# Editing a minibinder against a RelE/ParE family toxin

The starting design was a 63-residue minibinder that laid its strands and first helix against a bacterial type II toxin-antitoxin system toxin of the RelE/ParE family.

Target sequence: MYRIATTPEFDTNLKRLDRDIARRIIKKTEWLSHHPETLRFPLKNPPKDLKGIQKYRIGDYRVLLWVDHKERQITLYGVEHRRSVYDDI

Starting binder sequence: MVEQIIRFFESRGFFIILSLDLKMAYALKDGKLYTYEVKRVGNIYSFTPVYDPSDPSYEVRVQ

A model of the two together, with the target as the first chain:
């Protein structure tokens, strides 16, 4: 099981969401803490240099997260809505 | 210190997440999300509900 941590930016983003959405996001991170393999970095390959940052989709939202397999930690950096004018549909 | 807080909540059936600055916490139990403001006084961390004042508060002594 991986430890989950948040940043102040994530905290601010989460506060602005409906409570049901916030609950779904946090519940998915609980699941991720038990299934870190689903946040695939190619095992020992790329990307290497601390590059575990990825966008993880949860419904209409994306969570920006970092995975540290060595320290067994996932850090949540932010939450954004997918319906921005810069995203497809 | 963080491990002591996590164990306190896990022993009570929560899954808990702490902010890196230790000012916020998020916990799940029985399908409900609890959001806490976290404050430290000495060696005691207090967890106060942000949204529903009728939700339980907690104090965790570390060390």
């Amino acid at each position: 099981m991986y430890r989950i941590a948040t940043t102040p930016e994530f905290d601010t983003n989460l506060k602005r969401l409906d409570r049901d959405i916030a609950r779904r996001i946090i519940k998915k991170t609980e699941w991720l803490s038990h299934h870190p393999e689903t946040l695939r970095f190619p095992l020992k390959n790329p990307p290497k240099d601390l590059k575990g940052i990825q966008k993880y989709r949860i419904g209409d939202y994306r969570v920006l997260l970092w995975v540290d397999h060595k320290e067994r930690q996932i850090t949540l950096y932010g939450v954004e809505h997918r319906r921005s004018v810069y995203d497809d549909i | 210190m963080v491990e002591q807080i996590i164990r306190f909540f896990e022993s009570r059936g929560f899954f808990i997440i702490l902010s890196l600055d230790l000012k916020m916490a998020y916990a799940l139990k029985d399908g409900k999300l609890y959001t806490y403001e976290v404050k430290r006084v000495g060696n005691i961390y207090s967890f106060t509900p942000v949204y529903d004042p009728s939700d339980p508060s907690y104090e965790v002594r570390v060390q």

All structures and outcomes here came from computer prediction, and none was confirmed by experiment.

The binder's first strand ran beside a target strand, with binder Leu18 and Leu20 making backbone hydrogen bonds to target Thr6. Binder Ile17, Tyr26, Leu28 and Leu33 gathered around Ile26 on a target helix, while binder Glu3 formed a salt bridge with target Arg3.

## Methionine 1 to proline

The binder with methionine 1 changed to proline was predicted to bind more avidly than the starting design. Neither residue kept contact with the target, but neighboring binder Val2 now packed against target Arg3. Proline restricts the backbone and may have steadied the start of the chain. The edit was kept.

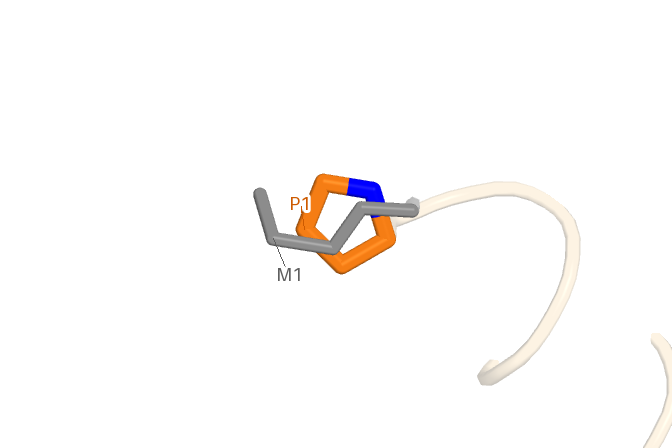
Methionine 1 to proline, with the old side chain gray and the new one orange; target residues, blue in close-ups, are too distant to appear. In every panel, a dashed line is a polar contact in that particular model; the text follows the consensus of the predictions, so the two can differ.

## Valine 41 to aspartate

Versus the best design so far, the valine 41 to aspartate variant was predicted to be the weaker binder. This third-strand position had no steady target contact in either form, though binder Val2 lost its contact with target Arg3. Aspartate suits strands less well than valine and may have unsettled the sheet.

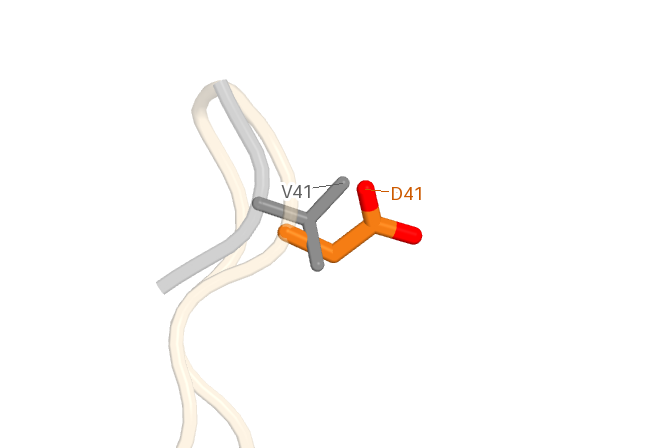
Valine 41 to aspartate, with no target residue near enough to draw.

## Leucine 20 to serine

With leucine 20 changed to serine, the modelled interaction lost much of its strength. From a binder loop, leucine had packed against target Ala5 and bonded to the backbone of target Thr6. Serine only grazed target Arg23 in a shifted pose, suggesting that nonpolar bulk had helped align the backbones.

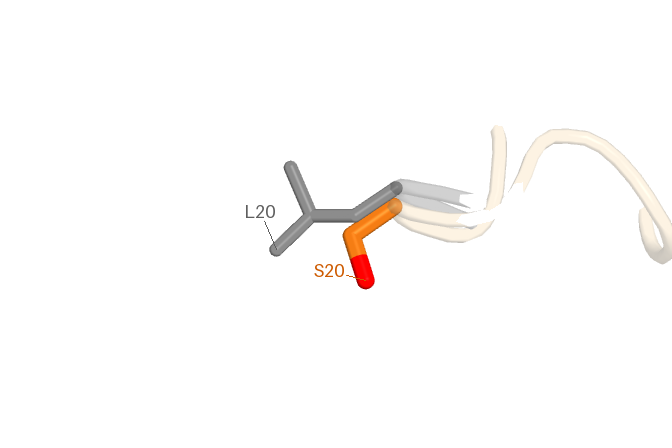
Leucine 20 to serine, with the old binder laid onto the new pose and no target residue in drawing range.

## Glutamate 3 to tryptophan and isoleucine 17 to threonine

Changing glutamate 3 to tryptophan and isoleucine 17 to threonine brought a steep decline in predicted binding. The binder could no longer be placed reliably. One edit removed the charge paired with target Arg3, and the other made the side chain against target Ile4 smaller and more polar. Either could have been responsible.

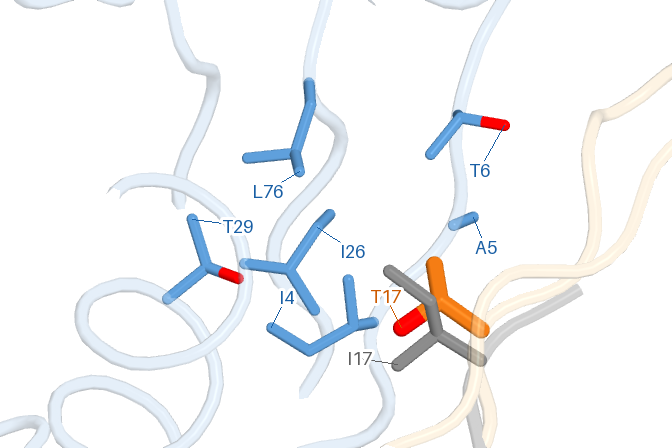
Isoleucine 17 to threonine, with target residues including Ile4, Thr6 and Ile26.

## Methionine 24 to valine

The binder with methionine 24 changed to valine was expected to bind far less avidly than the best design so far. Methionine had reached from the second strand to target Asp11. Valine held no lasting contact and the pose changed, perhaps because its short, branched side chain could not span the gap.

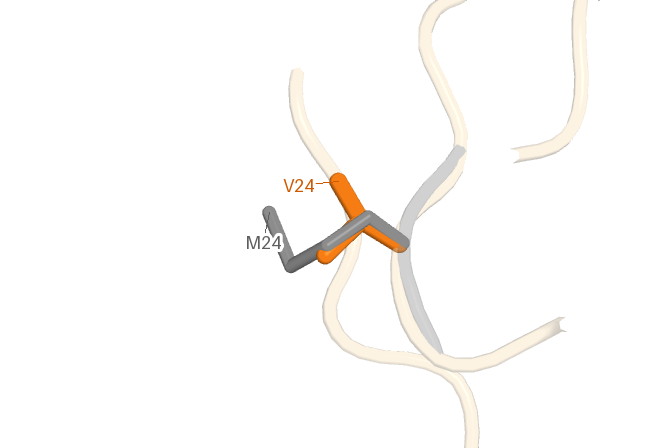
Methionine 24 to valine, with the old binder overlaid on the new pose and no target residue close enough to show.

## Isoleucine 17 to valine

The isoleucine 17 to valine variant was predicted to be much the weaker binder. Isoleucine had rested against target Ile4, whereas valine met target Arg23 in a different pose. The two differ by just one methylene group, so the original fit probably depended on filling this space closely.

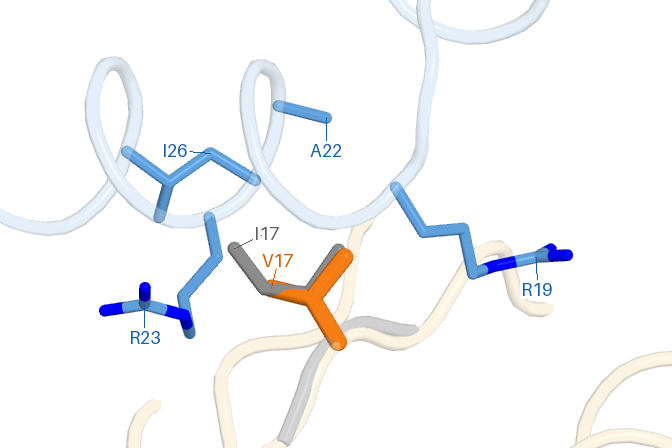
Isoleucine 17 to valine near target Arg19, Ala22, Arg23 and Ile26, with the old binder laid onto the new pose.

## Tyrosine 26 to leucine and leucine 28 to glutamate

Changing tyrosine 26 to leucine and leucine 28 to glutamate greatly weakened the computed interaction. No dependable pose emerged. Binder Tyr26 had touched target Thr6, Leu14 and Ile26 and hydrogen-bonded to Asp11, while binder Leu28 had covered target Ile26, Lys27 and Glu30. Losing the ring and its hydroxyl, or adding negative charge beside target Glu30, could each have been costly.

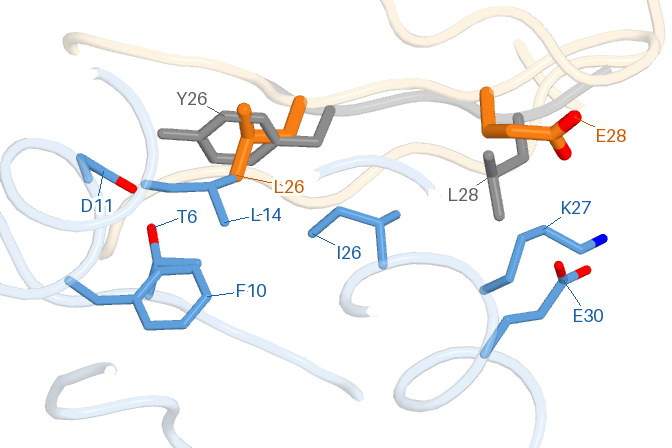
Tyrosine 26 to leucine and leucine 28 to glutamate, with target residues including Asp11, Leu14, Ile26 and Glu30.

## Leucine 18 to histidine and leucine 33 to arginine

Changing leucine 18 to histidine and leucine 33 to arginine produced no real shift in predicted binding. The pose, however, was different. Binder position 18 exchanged its backbone bond with target Thr6 for one with Arg23. Position 33, on the third strand, left target Ala22 and Arg23, and its arginine lay against target Ile4 and Ile26, hydrogen-bonded to Thr29 and formed a salt bridge with Glu30. The new contacts may have offset those lost. Neither edit was kept.

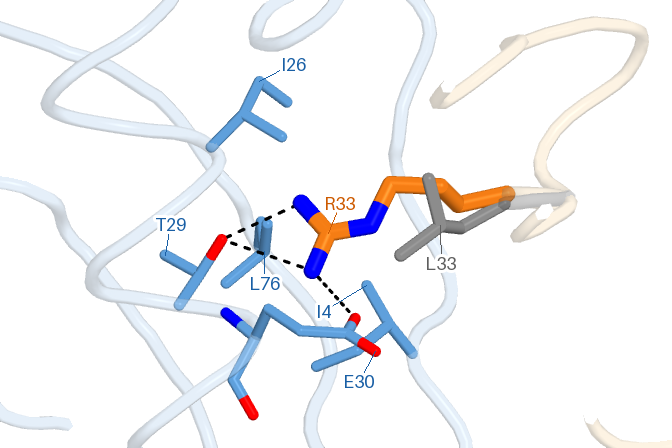
Leucine 33 to arginine near target Ile4, Ile26, Thr29 and Glu30, with the old binder overlaid on the new pose.

## Tyrosine 45 to phenylalanine

The binder with tyrosine 45 changed to phenylalanine was expected to bind more avidly than the best design so far. Neither ring, on the fourth strand, steadily touched the target, so contacts did not explain the gain. Removing the hydroxyl may have suited the binder's own packing. Phe45 was carried forward with Pro1.

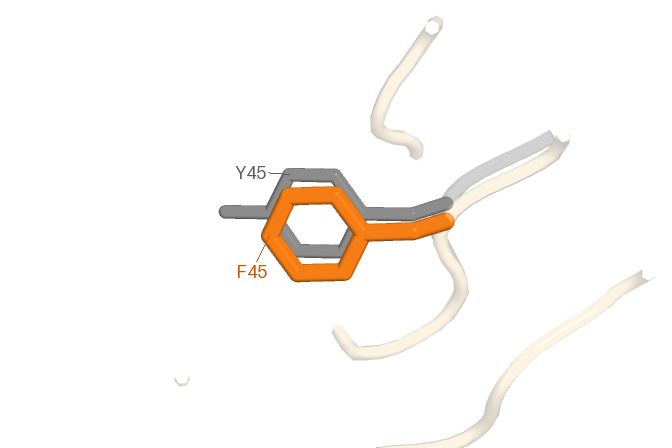
Tyrosine 45 to phenylalanine, with the target too distant to draw.

## Valine 41 to aspartate alongside Phe45

Made in this updated design, the valine 41 to aspartate variant was predicted to be by far the weaker binder. Again neither residue engaged the target. Losses in both backgrounds were consistent with a role for valine in supporting the binder's fold.

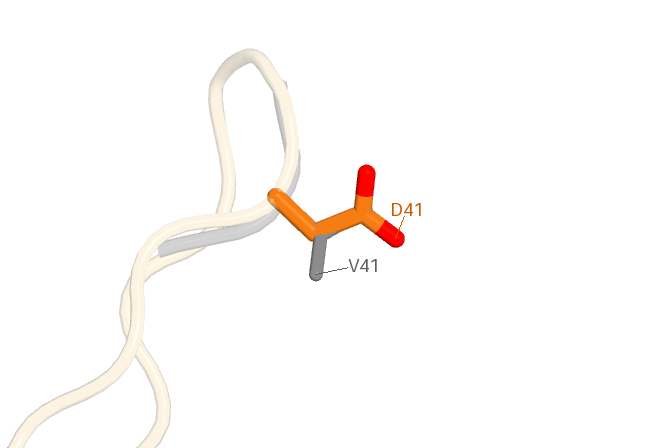
Valine 41 to aspartate, with no target residue close enough to appear.

## Isoleucine 17 to tryptophan and leucine 33 to isoleucine

With isoleucine 17 changed to tryptophan and leucine 33 to isoleucine, the modelled interaction weakened sharply. Tryptophan retained target Ile4 and added Ile26, Thr29 and Glu30, while binder position 33 traded target Ala22 for Lys27. Binder Phe15 and Asp21 also gained contacts, but binder Leu28 lost target Ile26 and Lys27. The large ring may have crowded out better packing, although its effect was not isolated.

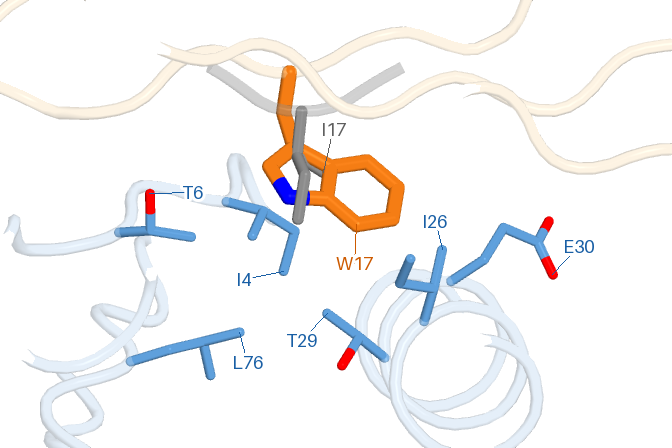
Isoleucine 17 to tryptophan, with target residues including Ile4, Ile26, Thr29 and Glu30.

## Proline 1 to methionine

Returning proline 1 to methionine caused a large decline in predicted binding. Neither residue held a target contact that could account for it. The result agreed in direction with the earlier edit here, and Pro1 stayed.

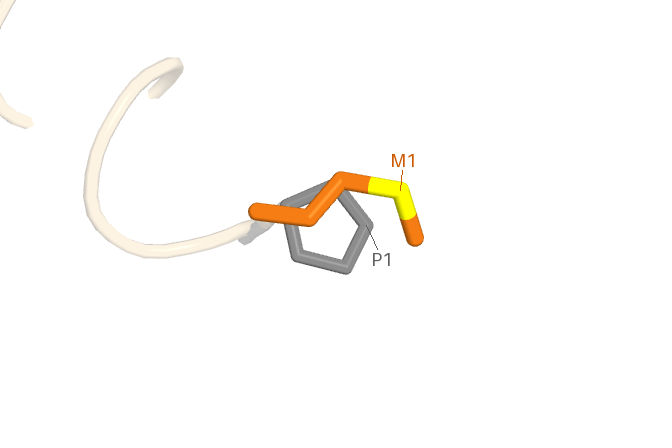
Proline 1 to methionine, with no target residue in drawing range.

## Leucine 33 to glutamate and tyrosine 51 to glutamine

The binder with leucine 33 changed to glutamate and tyrosine 51 to glutamine was expected to bind about as avidly as the best design so far. Glutamate lost target Ala22 but still lay against Arg23 and Ile26, and glutamine preserved the loop's contact with target Arg19. Binder Phe15 and Ile17 picked up further contacts. The nearby target arginines may have made a negative charge tolerable. Neither edit was retained.

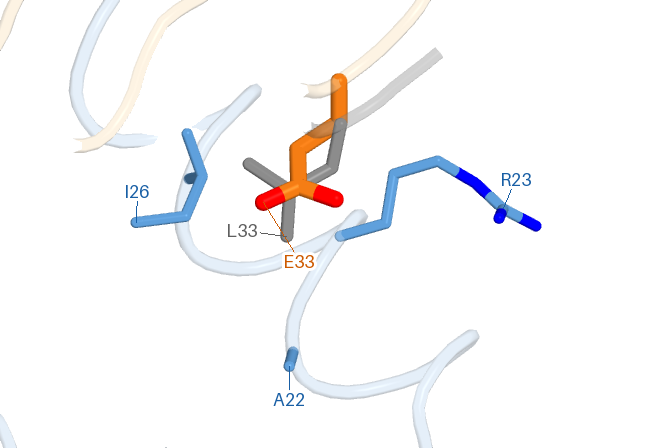
Leucine 33 to glutamate beside target Ala22, Arg23 and Ile26.

## Leucine 18 to phenylalanine and leucine 20 to glutamate

The variant combining leucine 18 to phenylalanine with leucine 20 to glutamate was predicted to be a far weaker binder. Both backbone bonds to target Thr6 disappeared in a new pose, where binder Phe18 made a backbone hydrogen bond to target Arg23 and binder Glu20 merely brushed it. As with serine, a polar residue at position 20 accompanied lost strand pairing, though phenylalanine may have contributed.

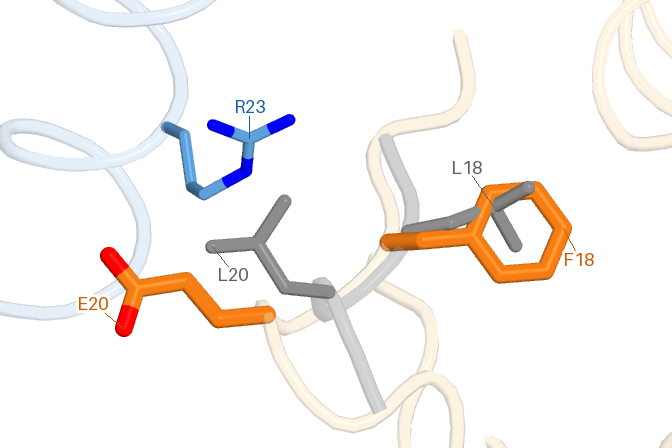
Leucine 18 to phenylalanine and leucine 20 to glutamate near target Arg23, with the old binder laid onto the new pose.

## Leucine 28 to valine

Changing leucine 28 to valine cost the computed interaction much of its strength. Leucine had extended from the second strand across target Ile26, Lys27 and Glu30, whereas valine scarcely reached the first two. Both side chains are nonpolar, so length and shape probably made the difference.

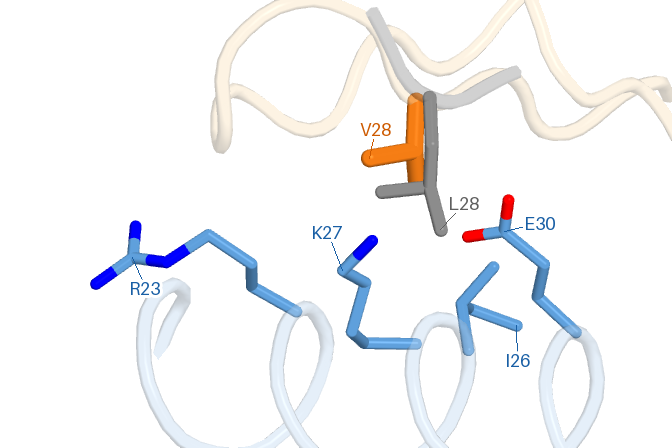
Leucine 28 to valine facing target Arg23, Ile26, Lys27 and Glu30.

## Leucine 20 to valine and leucine 33 to phenylalanine

Changing leucine 20 to valine and leucine 33 to phenylalanine gave an improvement in predicted binding. Valine gave up target Ala5 but preserved the backbone bond to Thr6. Phenylalanine retained target Ala22, Arg23 and Ile26 and added packing and a backbone hydrogen bond with Arg19, which also bonded to binder Thr35. An aromatic face can lie favorably along arginine side chains, which may have helped, but neither edit was tested alone. Both were kept.

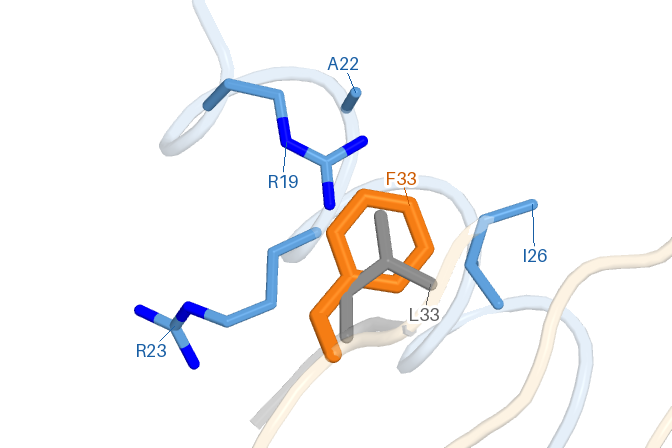
Leucine 33 to phenylalanine with target Arg19, Ala22, Arg23 and Ile26.

## The final design and what the target favors

The best design overall carried Pro1, Val20, Phe33 and Phe45. It was predicted to bind far more strongly than the starting design, through a confidently modelled interface.

Final binder sequence: PVEQIIRFFESRGFFIILSVDLKMAYALKDGKFYTYEVKRVGNIFSFTPVYDPSDPSYEVRVQ

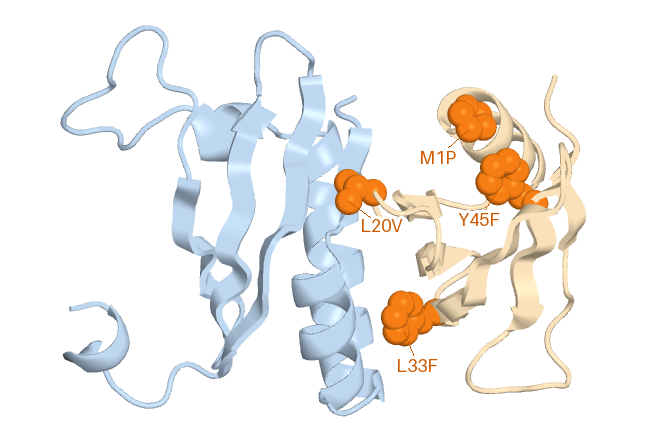
The final complex, with the target pale blue, the binder pale orange and side chains that differ from the start as orange spheres.

The predictions favored backbone pairing from binder positions 18 and 20 to target Thr6, with a nonpolar residue such as leucine or valine at 20. Around it they favored closely fitted binder side chains: isoleucine at 17 against target Ile4, methionine at 24 reaching target Asp11, and leucine at 28 across the target helix. Binder Tyr26 supplied both packing and a hydrogen bond, though it was never edited alone. Position 33 accepted charged residues in paired edits, but the best design placed an aromatic ring there, against target Arg19 and Arg23.

Away from the interface, the predictions preferred binder Pro1, Val41 and Phe45. They argued against shortening positions 17, 24 or 28 to valine, against polar residues at 20 and aspartate at 41, and, less certainly, against a bulky ring at 17.